A glutamine in an alanine-rich helix stands out in the site on this target, an ABM domain-containing protein. The binder is an antibody Fv, numbered sequentially along each chain. Its residues are marked HC (heavy chain) or LC (light chain), and unmarked residues are the target's. Nothing here is measured: all structures and outcomes are computed predictions.

Target: MSKVYLFVAIDVKPGKREAFLEKIKVHGAHIRTEAGCESLEIFNDSQNENQVCVWEVWTNRALWDSHMTNAASAAWQKIAVEYVNGEKITVMNSI

Starting design: VH: EVQLVESGGGLVQPGGSLRLSCAASGFTVSSSIMNWVRQAPGKGLEWVSWILPYRGGTYYADSVKGRFTISRDNAKNSLSLQMNSLRDEDTAVYYCARDEVYGYLEAMAVWGQGTTVTVSS VL: DIQMTQSPSSVSASVGDRVTITCRASQGIGNNLAWYQQKPGKAPKFLIYAADKLHSGVPSRFSGSGSGTDFTLTISSLQPEDFATYYCLQAYKAPLTFGGGTKVEIK

Computed backbone of the complex, before any changes:
């Protein structure tokens, strides 16, 4: 089974990036404990003060799908609605 | 006060359709994790579906996947369940429920009183 | 899907008895377990989240314990109003799944 590689670009509501970073750091730390999460890194966009990015590596699609349907992900979406205008998830293959 | 009131249940023939509604007050449906749960006569509870607030993602139990559609109407602050291709085994009391979030955890904390769907020839 | 095996399926007990109900998950769910009480003709009532935390307004005679795969609901001193069916729910991932239920009868 192939690894899953993700880049997530998150458009944060104006003025909320600092508070959002505190939330996503805690959420990201939890995700790193989940089965199949091999890497998760959170970045500020250096040019766009309203954008946060996340790099993720998952062992396989089944474990990533399990993450996407778990309760922590559902709880995160309830939190994120207050901070986020939108996001784009790019699913990638290794070369 | 947070309340959920289901409606739209009734008697329907196999192969038929029904649309259930859940009117919410005291909170905003579009910002909440909302669920449908059913209970067949004399049986246990079965989770049916949820709809998530941020991405609007929907998930369904295998027993209803492809036949049922969960949705919300933000203007009416209500949740809906469109049920198509109904079968005898869909006979149940249908509850809507709202989650509360506790850190990384959620649980269905607020429930309506249910609406009854009977599917029979 | 995560299977939840709940036992016993029923129990008869006297007022004042200690009642223990168990729930086993088919895979590890951490502490993502909730307990519900349901009386005939009523919606389920939320009792416990995170395996061991009482929801607001729930009497202190109810307690929960466990993590991973094995969980327990305990009623320390059974009261007449505790006659009901109890369900565990794994809230770890969709599809969410309930245990089969335990009917508690008061002798």
């Amino acid at each position: 089974m192939s690894k899953v590689y993700l880049f997530v670009a998150i458009d944060v509501k104006p003025g909320k990036r600092e508070a959002f970073l505190e939330k996503i750091k805690v959420h990201g730390a939890h995700i790193r404990t989940e089965a199949g999460c091999e890497s998760l890194e959170i970045f500020n966009d250096s040019q766009n003060e309203n954008q946060v990015c996340v790099w993720e590596v998952w062992t396989n699609r089944a474990l990533w799908d399990s993450h996407m349907t778990n309760a922590a992900s559902a709880a995160w979406q309830k939190i994120a609605v207050e901070y986020v205008n939108g996001e784009k998830i790019t699913v990638m293959n290794s070369i | 006060e947070v309340q959920l009131v289901e409606s739209g249940g009734g008697l329907v023939q196999p192969g038929g359709s029904l649309r259930l509604s859940c009117a919410a007050s005291g909170f905003t449906v579009s910002s909440s994790i909302m669920n449908w749960v059913r209970q067949a006569p004399g049986k246990g509870l079965e989770w049916v579906s949820w709809i998530l607030p941020y991405r609007g993602g929907t998930y369904y139990a295998d027993s209803v996947k492809g036949r049922f559609t969960i949705s919300r109407d933000n203007a009416k602050n209500s949740l809906s369940l469109q049920m198509n291709s109904l079968r005898d085994e869909d006979t149940a009391v249908y509850y809507c429920a709202r989650d509360e979030v506790y850190g990384y955890l959620e649980a269905m904390a607020v429930w309506g009183q249910g609406t009854t769907v009977t599917v029979s020839s | 899907d995560i299977q939840m095996t709940q036992s016993p399926s029923s129990v008869s007990a006297s007022v004042g008895d200690r009642v223990t109900i168990t729930c086993r998950a088919s895979q590890g769910i951490g502490n993502n377990l909730a307990w519900y009480q349901q009386k005939p003709g009523k919606a389920p009532k939320f009792l416990i989240y995170a395996a061991d935390k009482l929801h607001s307004g729930v009497p202190s005679r109810f307690s929960g314990s466990g993590s991973g795969t094995d969980f327990t609901l305990t009623i320390s001193s059974l009261q007449p109003e505790d006659f009901a069916t109890y369900y565990c729910l794994q809230a770890y991932k969709a599809p969410l799944t309930f245990g089969g239920g335990t009917k508690v009868e008061i002798k």

Each step mutates the parent sequence, meaning the best design so far.

In step 1, HC Y104E seems to diminish predicted affinity. HC Tyr104, in CDR-H3, lies against Val26, His27 and His30 and hydrogen-bonds to the Val26 backbone. The glutamate variant cannot be placed reliably, so the cost of losing the ring in this background is only an inference. The mutation is dropped.

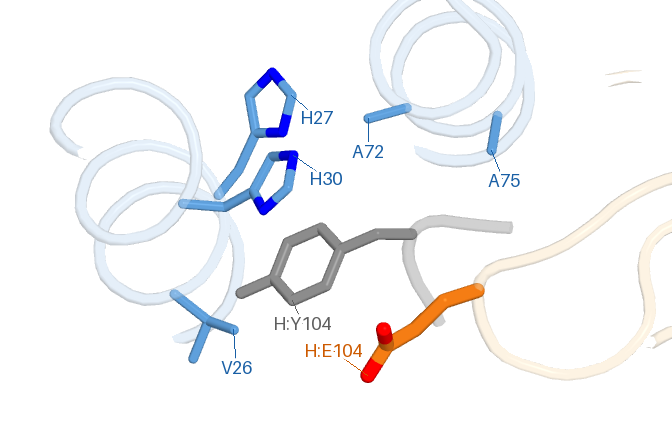
HC Y104E, with the old side chain gray, the new one orange, and target residues including Val26, His27 and His30 blue. These views use one predicted model apiece and draw its polar contacts as dashes; a bond that most other predictions lack is treated as absent in the text.

In terms of predicted binding, HC Y54L in step 2 is an improvement over the parent sequence. The CDR-H2 tyrosine touches Gln77, Ala80, Val81, Val84 and Glu87, with hydrogen bonds to the last. Leucine keeps only Gln77, Val81 and Val84, which suggests that a compact hydrophobic group suits the valine patch and that those hydrogen bonds are dispensable. The mutation is carried forward.

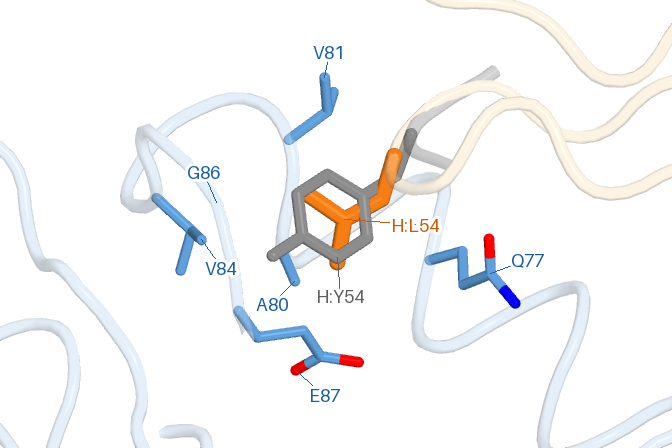
HC Y54L beside Gln77, Val81, Val84 and Glu87.

Once HC R55K and HC Y104A are introduced in step 3, the Fv is predicted to become a far weaker binder. HC Arg55 forms a salt bridge with Glu87 and rests on Met68, Gln77 and Ile89, while HC Tyr104 meets Val26, His30 and Ala72. No dependable pose emerges for the variant. Lysine keeps the charge but lacks arginine's flat, branched tip, and alanine removes the ring, so either could be responsible. Neither is kept.

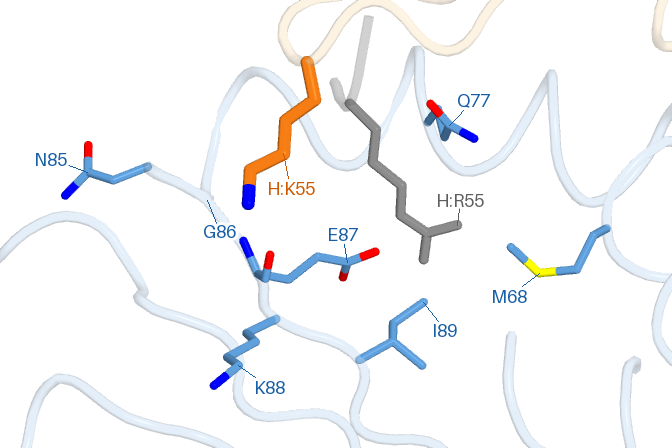
HC R55K, overlaid on the parent's pose, near Met68, Gln77, Glu87 and Ile89.

In step 4, HC I33R with HC L52T seems to diminish modelled affinity sharply. HC Ile33 in CDR-H1 and HC Leu52 in CDR-H2 both cover Ala74, and the leucine also reaches Gln77. The variant's placement is uncertain, but an alanine methyl probably offers little to charged or polar partners. The pair is discarded.

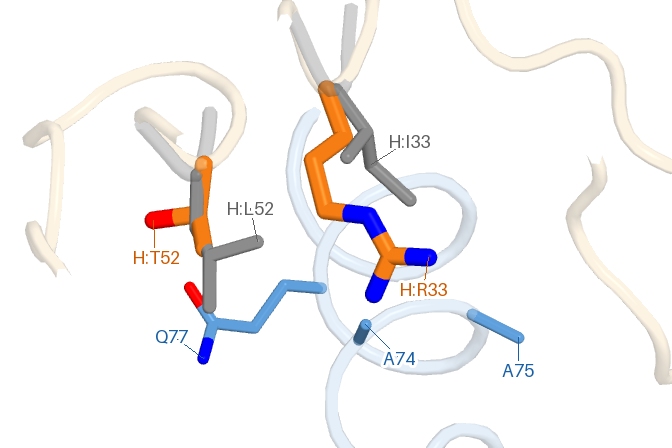
HC I33R and HC L52T, overlaid on the parent's pose, with Ala74, Ala75 and Gln77.

For computed binding, step 5, HC S32W with HC Y104E, is an advance on the parent sequence. In CDR-H1, serine only grazes Lys78, whereas tryptophan packs against it. HC Glu104 trades the Val26 hydrogen bond for one to His27 and touches His27, His30 and Ala72, and HC Val101 gains Ile79. Since HC Y104E alone loses ground in step 1, the tryptophan may supply the gain, though the background now also includes HC Leu54. Both mutations are carried forward.

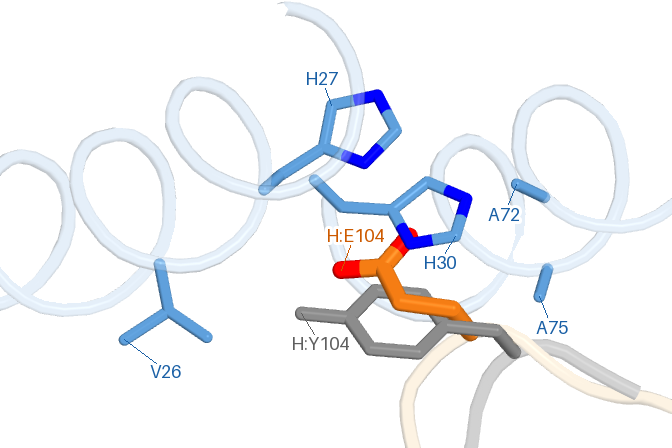
HC Y104E among Val26, His27, His30 and Ala72.

With LC A91I in step 6, the Fv is expected to become a weaker binder. This CDR-L3 position makes only glancing contact with Ala71 before and after, so the contacts do not explain the loss. Alanine stays.

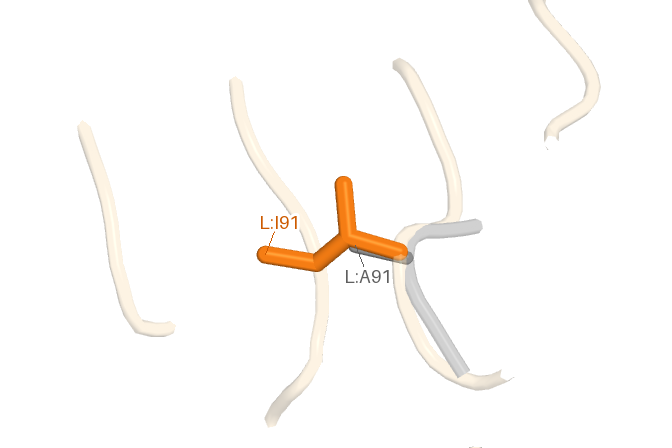
LC A91I, with no target residue near enough to draw.

In step 7, HC E106I seems to enhance predicted affinity greatly. The CDR-H3 glutamate lies against Ala71, while isoleucine spans Ala71 and Ala75, a helical turn apart. A nonpolar side chain presumably matches these methyl groups and avoids the cost of stripping water from a carboxylate. HC Glu104 loses its packing against His27 but keeps the hydrogen bond. The mutation joins the parent sequence.

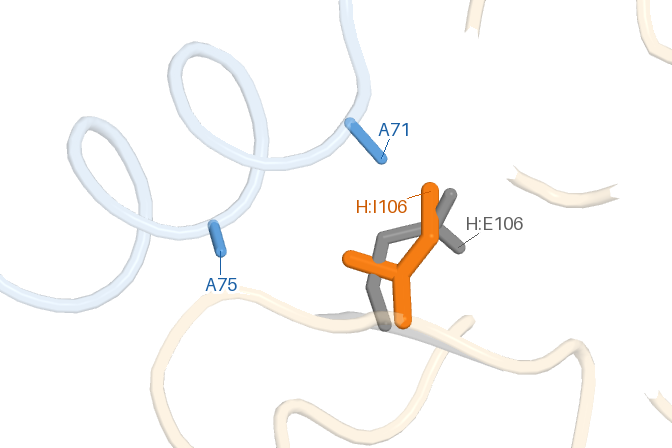
HC E106I next to Ala71 and Ala75.

In terms of modelled binding, HC V101W in step 8 is a large setback from the parent sequence. Valine in CDR-H3 sits against Ala75 and Lys78. Tryptophan keeps Lys78 and reaches Ile79 but gives up Ala75, perhaps because it is too bulky to settle close to the helix. Valine is retained.

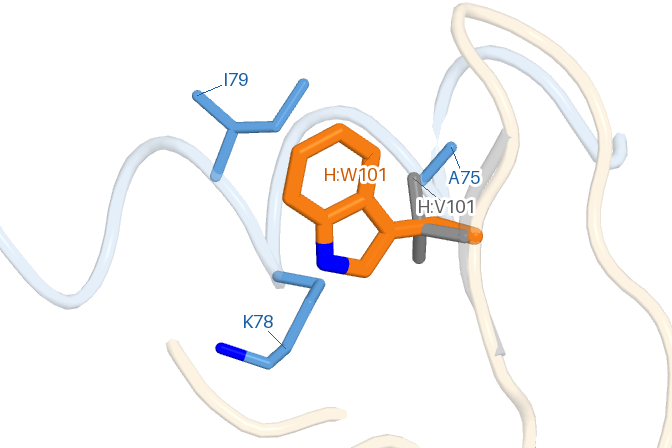
HC V101W with Ala75, Lys78 and Ile79.

Once step 9 introduces HC L52G and LC K93Y, the Fv becomes a much weaker binder in the prediction. Glycine loses Ala74 and scarcely reaches Gln77. HC Arg55 also loses its packing and backbone hydrogen bond with Gln77, and HC Glu104 leaves Ala72. In CDR-L3, tyrosine keeps the lysine's contact with Asn70 and adds Ser66. The missing leucine is the likelier cause, although it is not tested alone, and both mutations are dropped.

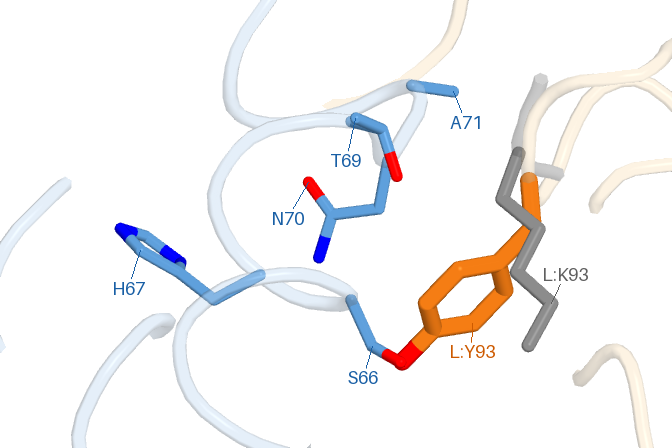
LC K93Y near Ser66, Thr69 and Asn70.

In step 10, HC W32Y with HC E104M seems to leave computed affinity intact. Tyrosine lies on Lys78 as tryptophan does, and methionine keeps His30 and Ala72 without the His27 hydrogen bond. HC Arg55 stops packing against Gln77. Unless opposing effects cancel, either ring serves at HC 32 and the His27 bond is optional. The parent sequence is unchanged.

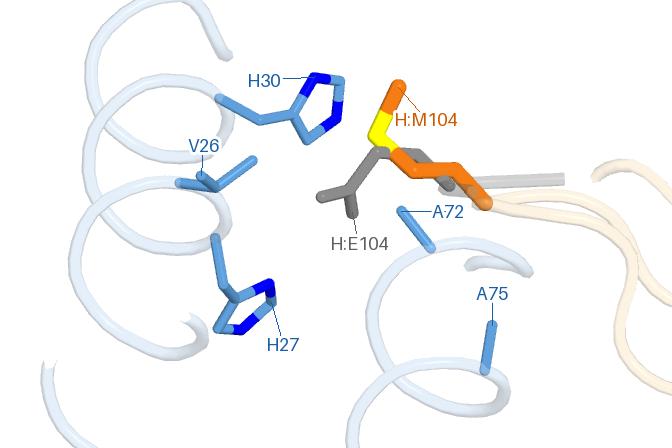
HC E104M beside His27, His30 and Ala72.

For predicted binding, step 11, HC L52F with HC E104D, falls far behind the parent sequence. Phenylalanine still meets Ala74 and Gln77, but the shorter aspartate loses His27 and His30 and holds only Ala72. Elsewhere, HC Trp50 gains Thr69, HC Ile106 gains Ala74, and HC Arg55 loses its Gln77 packing. The larger ring may shift the fit, or aspartate may lack reach. Neither is adopted.

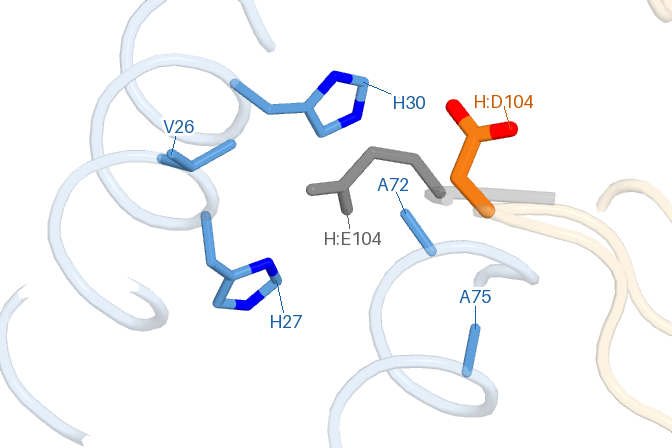
HC E104D with His27, His30 and Ala72.

With HC Y59L and HC L105R in step 12, the Fv is expected to bind neither more tightly nor more weakly. Leucine in CDR-H2 takes over the tyrosine's contact with Thr69, and HC 105 in CDR-H3 only brushes Ala75 with either side chain. HC Glu104 regains its packing against His27. Both positions appear tolerant, but the parent sequence stands.

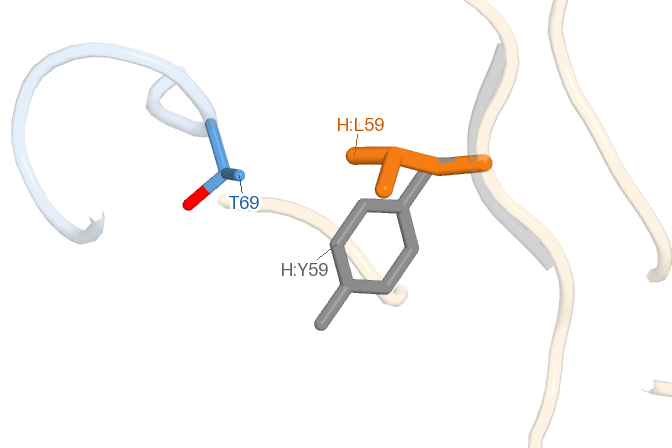
HC Y59L next to Thr69.

In step 13, HC V101I with HC I106T seems to lower predicted affinity. Isoleucine at HC 101 preserves the contacts with Ala75 and Lys78, while threonine at HC 106 keeps Ala75 and loses Ala71. Thinner, more polar cover over the alanines is a plausible cause, though extra bulk at HC 101 could contribute. Both are set aside.

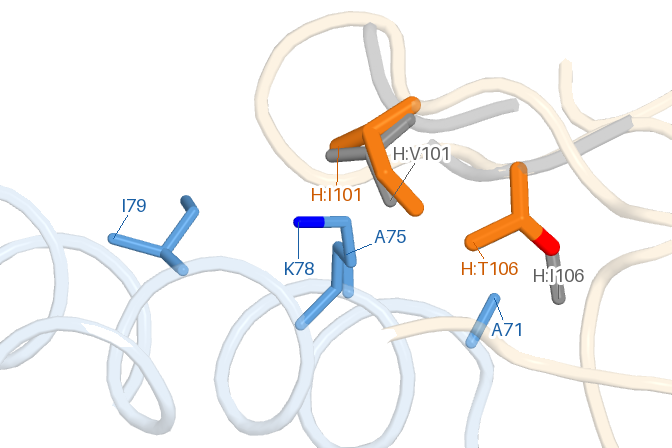
HC V101I and HC I106T with Ala71, Ala75, Lys78 and Ile79.

In terms of computed binding, HC S31Y in step 14 is neither a gain nor a loss. The CDR-H1 serine skims Lys78, Val81 and Glu82. Tyrosine rests on Val81 and Glu82, and HC Leu54 picks up Val81 again, yet the added contact brings no evident benefit. Serine remains.

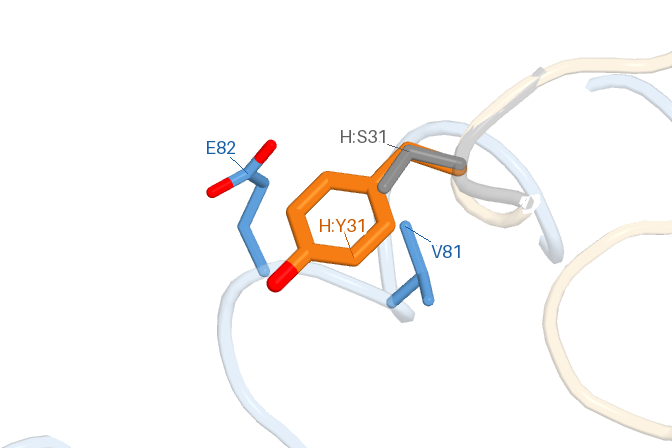
HC S31Y beside Val81 and Glu82.

Once HC W32D and HC I33S are introduced in step 15, the Fv is predicted to bind far more weakly. Aspartate stays against Lys78 and adds a salt bridge, while serine abandons Ala74 and only grazes Lys78. HC Asp99 gains a backbone hydrogen bond to Lys78 and HC Ile106 gains Ala74, but HC Arg98 brings a like charge near Lys78 and HC Arg55 loses its Gln77 packing. The new polar bonds apparently cannot make up for the repulsion and lost nonpolar surface. The pair is rejected.

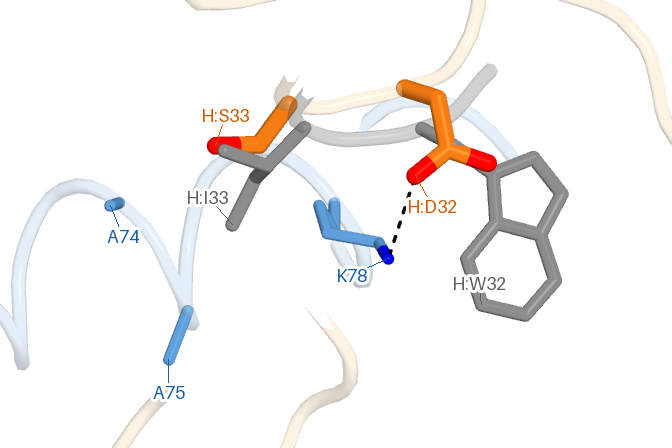
HC W32D and HC I33S with Ala74, Ala75 and Lys78.

The best design overall comes from step 7. It carries HC S32W, HC Y54L, HC Y104E and HC E106I, and it is predicted to bind far better than the start, with a confidently modelled interface.

Final design: VH: EVQLVESGGGLVQPGGSLRLSCAASGFTVSSWIMNWVRQAPGKGLEWVSWILPLRGGTYYADSVKGRFTISRDNAKNSLSLQMNSLRDEDTAVYYCARDEVYGELIAMAVWGQGTTVTVSS VL: DIQMTQSPSSVSASVGDRVTITCRASQGIGNNLAWYQQKPGKAPKFLIYAADKLHSGVPSRFSGSGSGTDFTLTISSLQPEDFATYYCLQAYKAPLTFGGGTKVEIK

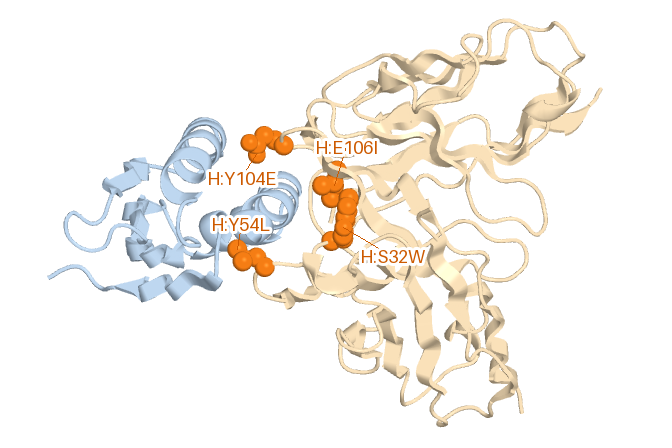
The whole final complex, with the target pale blue, the binder pale orange, and side chains that differ from the start as orange spheres.

The predictions favor medium-sized nonpolar side chains along the target's alanine-rich helix: isoleucine at HC 106 over Ala71 and Ala75, valine at HC 101 against Ala75 and Lys78, and leucine at HC 54 by Gln77 and Val84. Paired mutations suggest, less directly, keeping HC Ile33 and HC Leu52 on Ala74, an aromatic ring at HC 32 on Lys78, HC Arg55 at Glu87, and a side chain at HC 104 long enough to reach His30. The light chain contributes backbone hydrogen bonds from LC Tyr92 to Ala71 and from LC Ala94 to Thr69, while HC 31, HC 59 and HC 105 appear to allow some variation. The predictions disfavor charged or small polar groups over Ala71, Ala74 and Ala75, added bulk at HC 101 or LC 91, and trading nonpolar packing for a salt bridge to Lys78.